The target is a FidL-like membrane protein from Enterobacterales, with the sequence: MKVKPEKKWIAIVTSGLIIISAGLLWHKSAQKPGMKVNCSTILHYDHAKPDYISTLELTFRLDSDFEGLVVLSGSIDTATGRQTVSRNIMFDYDIKVPGEIIVRNMSYIKTSRDNADDEIIKQSFFFVPEGTERQLRLSPLGNAWLLGNPQSPFVLCVNQK

The starting design was a 64-residue minibinder: EPLSKKTYDVNLDGNPLTLELYFDPDKPPEDREIEFPIKNVKDKKAYEKVKKALESFGAILINQ

This is the structural model for those sequences.
Amino acid sequence: MKVKPEKKWIAIVTSGLIIISAGLLWHKSAQKPGMKVNCSTILHYDHAKPDYISTLELTFRLDSDFEGLVVLSGSIDTATGRQTVSRNIMFDYDIKVPGEIIVRNMSYIKTSRDNADDEIIKQSFFFVPEGTERQLRLSPLGNAWLLGNPQSPFVLCVNQK
Amino acid sequence: EPLSKKTYDVNLDGNPLTLELYFDPDKPPEDREIEFPIKNVKDKKAYEKVKKALESFGAILINQ
């Protein structure tokens, strides 16, 4: 059974309109205000090679205006002594798909008390080199968020109000 | 061979639990396999939620 030329053309146009409409709805949803995330956790990081132990309070925030913030405070115990962590990490983000963001323009503000090795901080949480971007996955999990990326796989971060 | 470990003691919806994430620090971040046990959890629903979420990220449950 053949579809008449008129009905075939109607089906093509209708399918095209559905695809365009779905794309416009997707675009409009992607233009919604950014995410609202505000969670915190205490990370105990027992690092091997080299040996060090980090105890960090981490606050992770995403604002609806596509700005992100990580507040780190705590200590790192190394073979040569204890380092103090007291810094804010700011970044921009875009929503790639639901549950995935692209992070860019990462910058750091340290307080005068912060003397921690930057390399250790990069290993304890995600890091976006200057002029690059990185993907971060976020999954809601009850009253928490599970965060994952290749540099710092999985942070479990409990909502604050 | 010693593994690096990240530990989170959290209260998920009133259910305390301890999540431990183990990985080989000698592997580059993109090649790391994350092994996890979930400890100190009494509520099976909370346990299954965390397990499912970590497995969806590609982590491997190890028995604890």

The site lay mostly on the target's strands. The binder's first strand paired with one of them through backbone hydrogen bonds from binder K5 and T7 to target D46 and H44. Binder side chains covered the neighboring nonpolar surface, including target L43, F154, V155 and L156, while the binder's helix rested against target R137, S139, L141 and L146. All structures and binding outcomes described here were computed, and none was measured. Each new design was made from the best one so far, called the working design, and compared with it.

The substitution D13L was predicted to weaken binding. Binder D13, in a loop, had lain against target G142 and N143 and hydrogen-bonded to the backbone of N143. Leucine kept the packing and a bond made through its own backbone, but its side chain cannot form hydrogen bonds, which probably explains the loss. The starting design was retained.

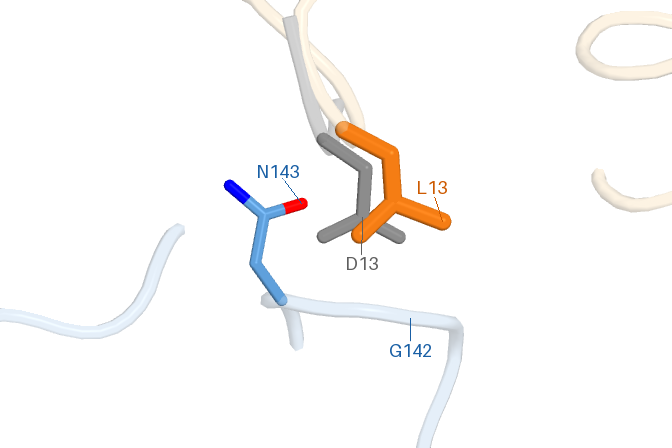
D13L is shown beside target G142 and N143, with the old side chain in gray, the new one in orange and target residues in blue. These views use one predicted model apiece and draw its polar contacts as dashes; the discussion ignores those that don't recur across predictions.

Y8F/N11T, both in the first strand, gave a predicted gain. Binder F8 gave up the tyrosine's hydrogen bond to the backbone of target F154 but still nestled against target T41, L43, V155 and L156. Binder T11 kept the backbone hydrogen bond to target N143. The largely nonpolar patch may prefer a ring without a hydroxyl, or threonine may suit the strand better than asparagine. The two effects were not separated, and both substitutions entered the working design.

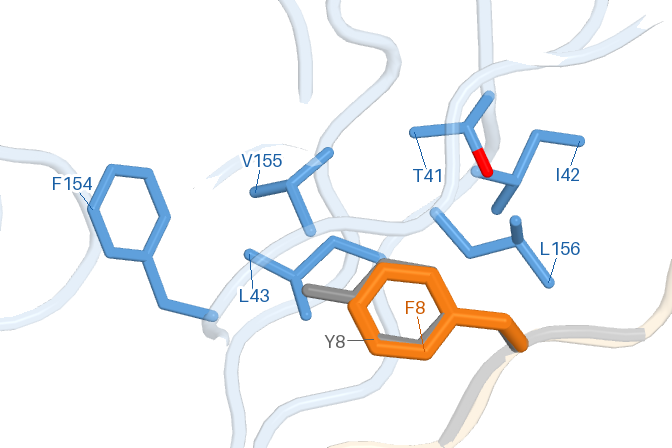
Y8F is shown among target T41, L43, F154, V155 and L156.

D13L/P25I, which changed two loops, was expected to hurt binding greatly. Binder D13 had bonded to target N143, and binder P25 had rested on target A48. The new design could not be placed reliably on the target, so there were no new contacts to explain the result. It was discarded.

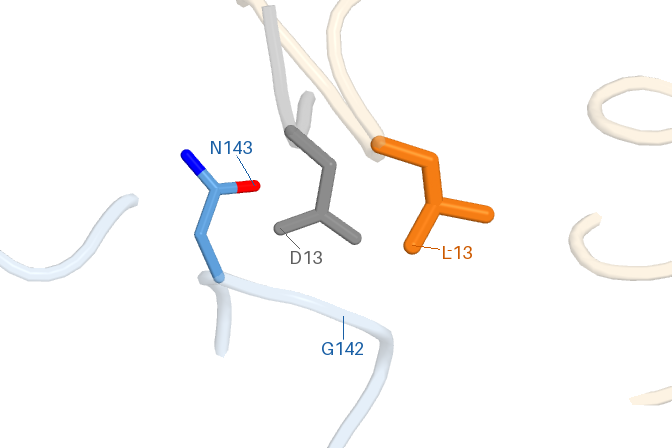
D13L, from D13L/P25I, is shown with target G142 and N143.

S4I brought a large predicted loss. The serine, early in the first strand, had hydrogen-bonded to the backbone of target A48, whereas isoleucine leaned on target Y45 and H47. Binder F23 and P25 also came away from target Y45 and A48, and binder D26 lost its salt bridge to target K49. The branched side chain seems to have both removed a polar anchor and crowded out its neighbors, and S4 was kept.

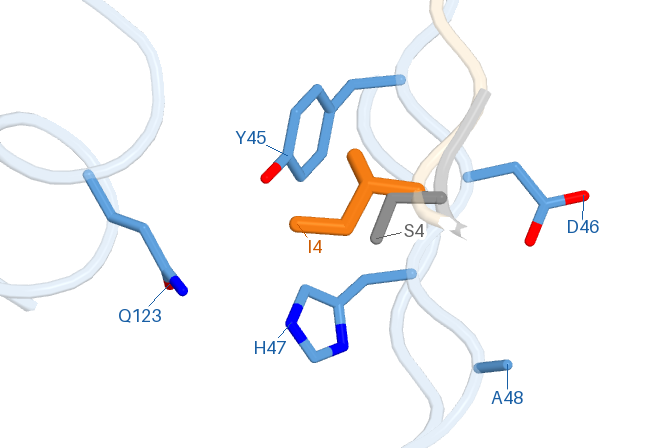
S4I is shown near target Y45, H47 and A48.

In the helix, A53F was predicted to weaken binding sharply. Alanine had touched target L141, but the phenyl ring reached to target S139 and L146 instead, and binder D13 no longer packed against target N143. A ring may be too large to fit here without shifting the binder. The working design was unchanged.

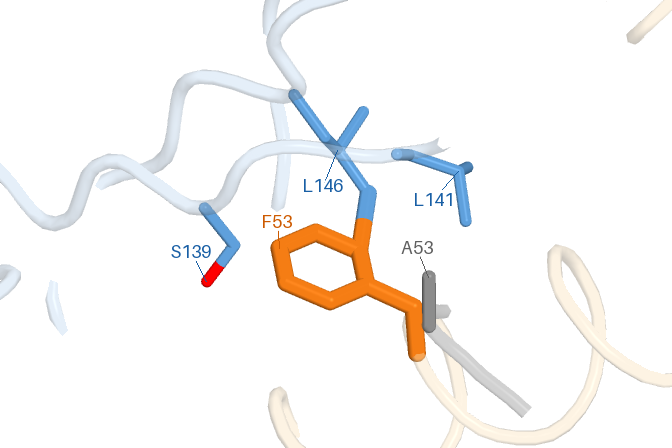
A53F is shown with target S139, L141 and L146.

For the loop substitutions E1M/P25W, the prediction was weaker binding. Methionine could not replace the salt bridge from binder E1 to target K49. Tryptophan traded the proline's contact with target A48 for a hydrogen bond to target Y45 and packing against target H47. Elsewhere, binder F8 and E33 gained contacts, while hydrogen bonds from binder T11 to target N143 and binder S56 to target R137 disappeared. The new contacts apparently did not repay the lost ones, and neither substitution was adopted.

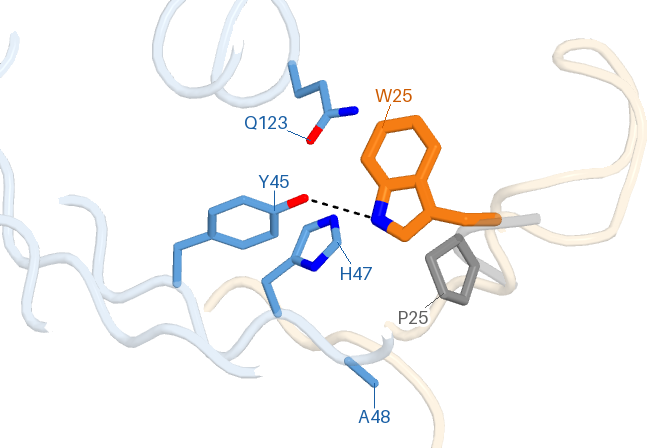
P25W is shown with target Y45, H47, A48 and Q123.

The helix pair V50T/F57R was expected to hurt. Threonine stayed on target L141, as valine had. Binder F57 had spread across target R137, S139, L146, G148 and P153, but arginine packed only against R137 and P153, while hydrogen-bonding to target S139 and the backbone of target N149. It also put a positive charge beside target R137, which lost its hydrogen bonds to binder S56. Repulsion is a plausible cause, although the more polar T50 may have contributed. The pair was set aside.

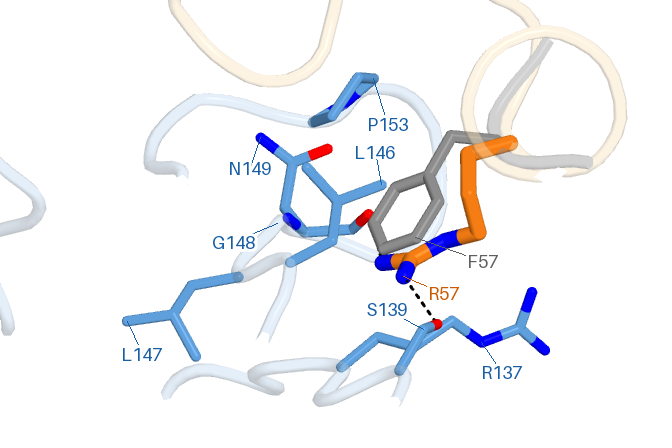
F57R is shown among target R137, S139, L146, N149 and P153.

A46T was predicted to strengthen binding. Neither alanine nor threonine at this helix position made a lasting contact with the target, though a hydrogen bond appeared elsewhere, between the backbone of binder P29 and target N149. The effect may have been indirect, and the contacts do not show how it arose. T46 joined F8 and T11 in the working design.

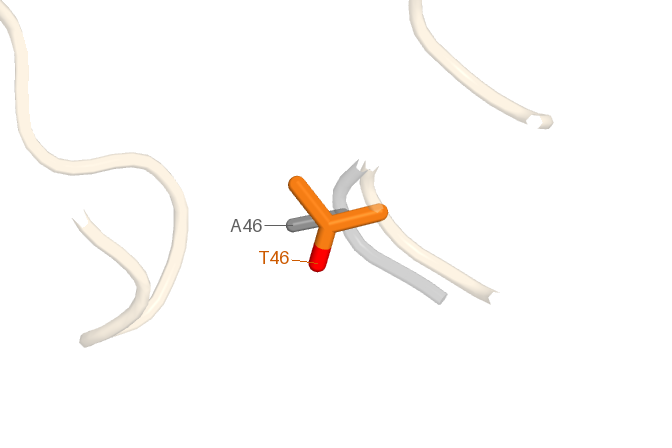
A46T is shown with no target residue close enough to be drawn.

With F8L, the predicted loss was large. Leucine still met target T41, V155 and L156 but no longer reached target L43. Binder K6, V10 and I34 also lost contacts with target S124, L156 and S152, respectively, although binder F57 gained a backbone hydrogen bond to target S152. Because this substitution came alone, it suggests that position 8 needs the breadth of a ring as well as a nonpolar side chain. F8 stayed.

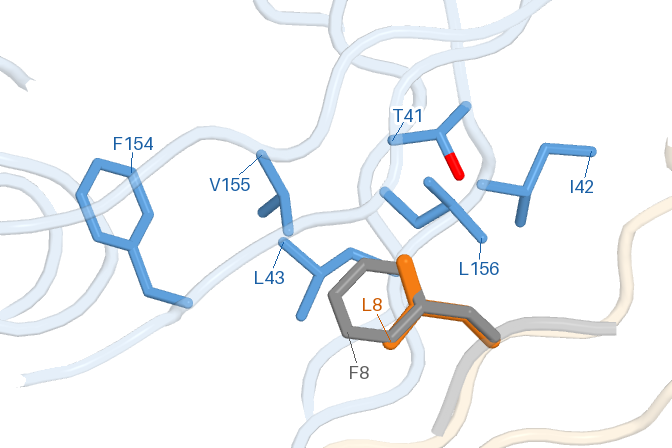
F8L is shown among target T41, L43, V155 and L156.

P29I was expected to weaken binding. The backbone of this binder loop residue had hydrogen-bonded to target N149, and with isoleucine the position made no persistent contact. Isoleucine has the same backbone carbonyl, so the rigid proline ring probably served to hold the loop where the bond could form. The proline was retained.

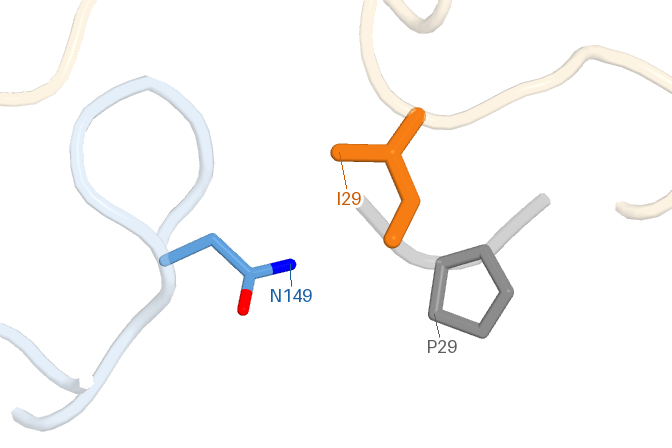
P29I is shown near target N149, with the old binder laid onto the new pose.

S4I/F57Y produced a large predicted loss. Binder I4 again exchanged the bond to target A48 for packing against target Y45 and H47, and binder P25 and D26 again lost their partners. Tyrosine at binder position 57 left target S139 and L146 and extended toward target P150, Q151 and S152. Since S4I alone had already been very costly, this design says little about the tyrosine. Neither substitution was carried forward.

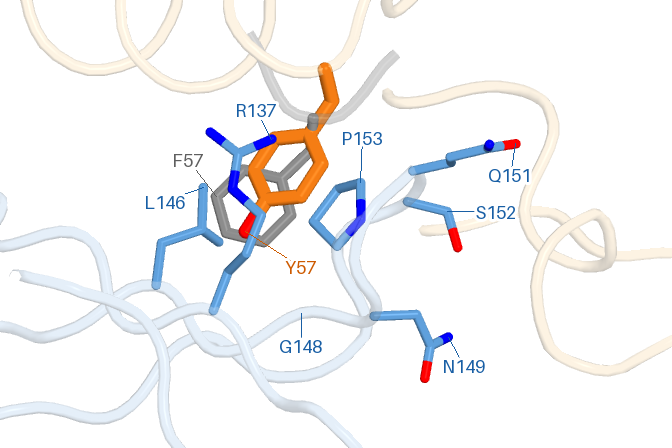
F57Y is shown with target R137, L146, G148, Q151, S152 and P153.

F8Y/E30D was predicted to weaken binding. Tyrosine restored the hydrogen bond to the backbone of target F154 and kept the ring's packing partners. In the loop, binder E30 had only grazed target R134, N149 and S152, and the shorter aspartate grazed N149 alone. The result fits a preference for phenylalanine, perhaps because burying a hydroxyl costs more than its bond returns, but E30D could also be responsible. The working design kept F8 and E30.

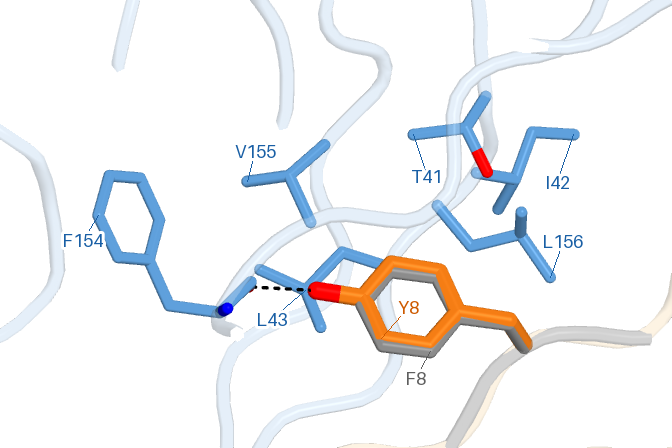
F8Y is shown among target T41, L43, F154, V155 and L156.

F8I led to a predicted loss. Isoleucine held on to target L43 and V155 but let go of target T41 and L156, with mixed gains and losses elsewhere in the interface. Like leucine, it covered only part of the patch that the ring had spanned, the likely reason that neither matched phenylalanine. It was not adopted.

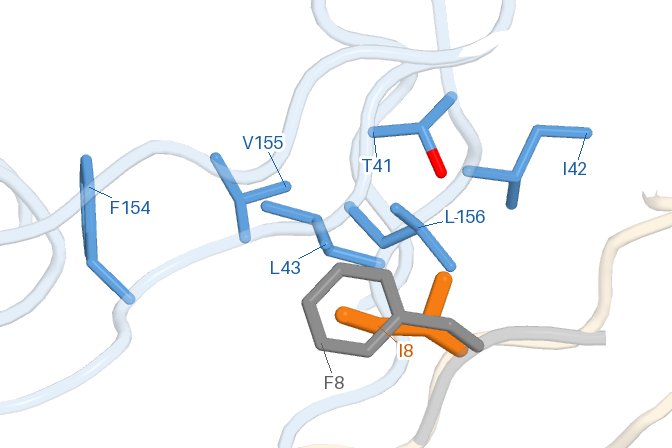
F8I is shown with target T41, L43, V155 and L156.

A53V/F57H, both in the helix, was expected to help. Valine remained on target L141, which the bulkier phenylalanine had left. Histidine kept the packing against target R137, L146 and P153 and added hydrogen bonds to target S139 and the backbone of target N149. Binder E1 recovered its salt bridge to target K49 and the backbone of binder R32 bonded to target S152, while binder S56 lost a bond to target R137. Histidine, usually neutral, may offer the hydrogen bonds that arginine made without the repulsion, though its share cannot be separated from valine's. Both joined the working design.

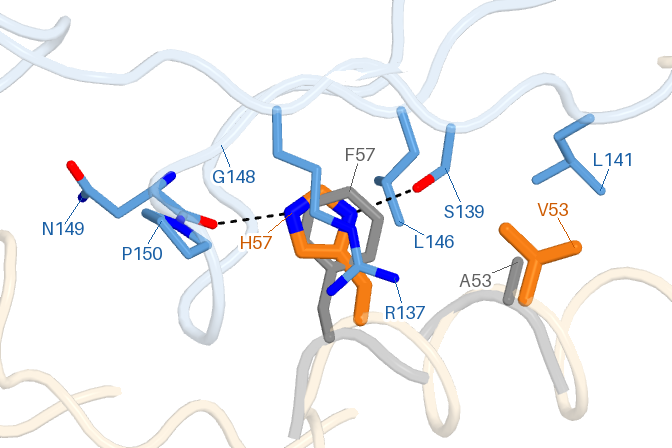
F57H and A53V are shown with target R137, S139, L141, L146 and N149.

F8M/G58R was predicted to weaken binding greatly. Methionine kept contact with target L43, V155 and L156 but not T41, while loop position 58 only brushed target Q151 as either glycine or arginine. Some contacts formed elsewhere, but in the first strand binder K5 lost its packing and salt bridge with target D46, and binder K6 left target L43. This agrees with the other replacements of the ring, although losing a flexible glycine may also have mattered. The design was dropped.

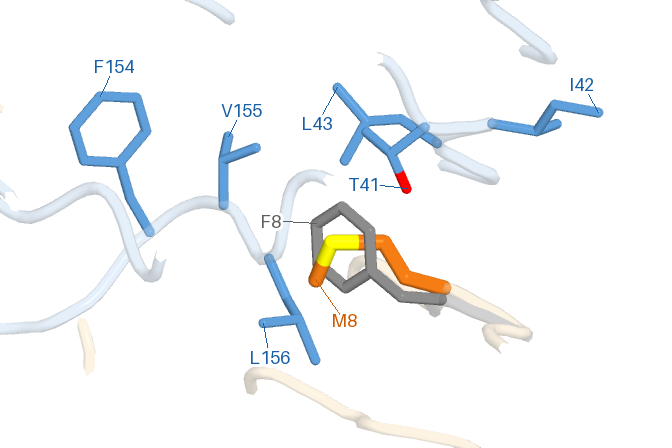
F8M is shown among target T41, L43, V155 and L156.

The loop pair E30D/D31E gave a predicted loss. Binder position 30 remained at the fringe of the site near target N149, and position 31 had no stable contact before or after. Farther away, binder K5 lost its salt bridge to target D46, and binder H57 its bond to the backbone of target N149. Net charge was unchanged, so a shift in loop shape is possible, but the local contacts give no clear explanation. Neither substitution was kept.

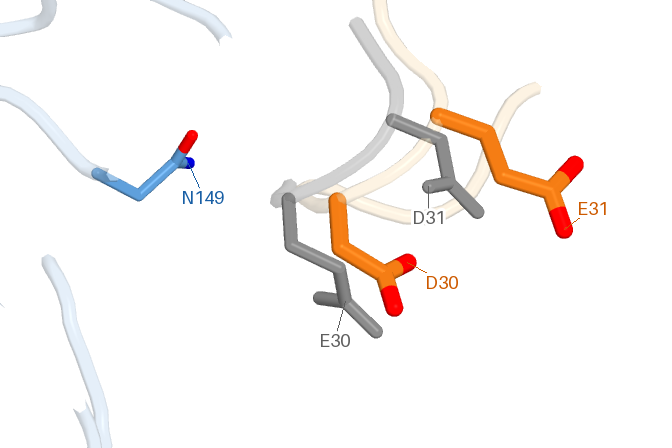
E30D and D31E are shown near target N149.

R32E/K49T was expected to hurt binding severely. In the loop, the backbone of binder R32 had hydrogen-bonded to target S152, which glutamate scarcely reached. In the helix, binder K49 had rested on target L141, probably through its long carbon chain, and threonine made only glancing contact. Binder H57 gained a backbone bond to target S152, apparently too little to compensate. Either substitution could account for the result, and both were discarded.

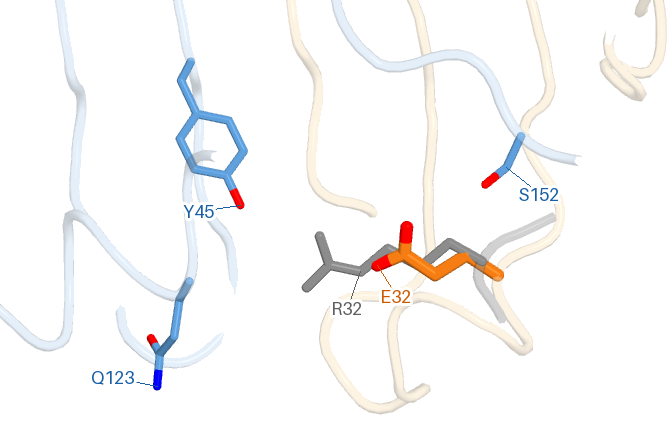
R32E is shown with target Y45, Q123 and S152.

The best design overall therefore carried Y8F/N11T/A46T/A53V/F57H. It showed a large predicted gain over the start, and its interface was modelled with confidence.

Its sequence was: EPLSKKTFDVTLDGNPLTLELYFDPDKPPEDREIEFPIKNVKDKKTYEKVKKVLESHGAILINQ

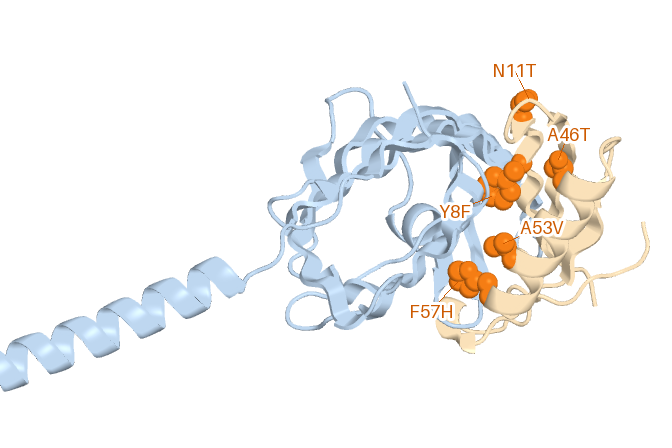
The whole final complex is shown with the target in pale blue, the binder in pale orange and the side chains that differ from the start as orange spheres.

Against this target, the predictions favor a binder whose first strand pairs with target H44 and D46 and sets a phenylalanine at position 8 across target T41, L43, V155 and L156. Around this core they favor a small hydrogen-bonding serine at binder position 4, an aspartate at 13 to bond with target N143, and a proline at 29 next to target N149. On the helix, the preferred combination was a modest nonpolar side chain at 53 against target L141 and a compact polar ring at 57 that both packs and hydrogen-bonds. Threonine at binder position 46 was also favored, without a direct contact.

The predictions argue against aliphatic replacements at binder position 8, a large ring at 53, and the branched nonpolar side chains tried at 4, 13 and 29. Less certainly, because the evidence came from paired substitutions, they also discourage placing a positive charge beside target R137 or giving up binder R32 and K49.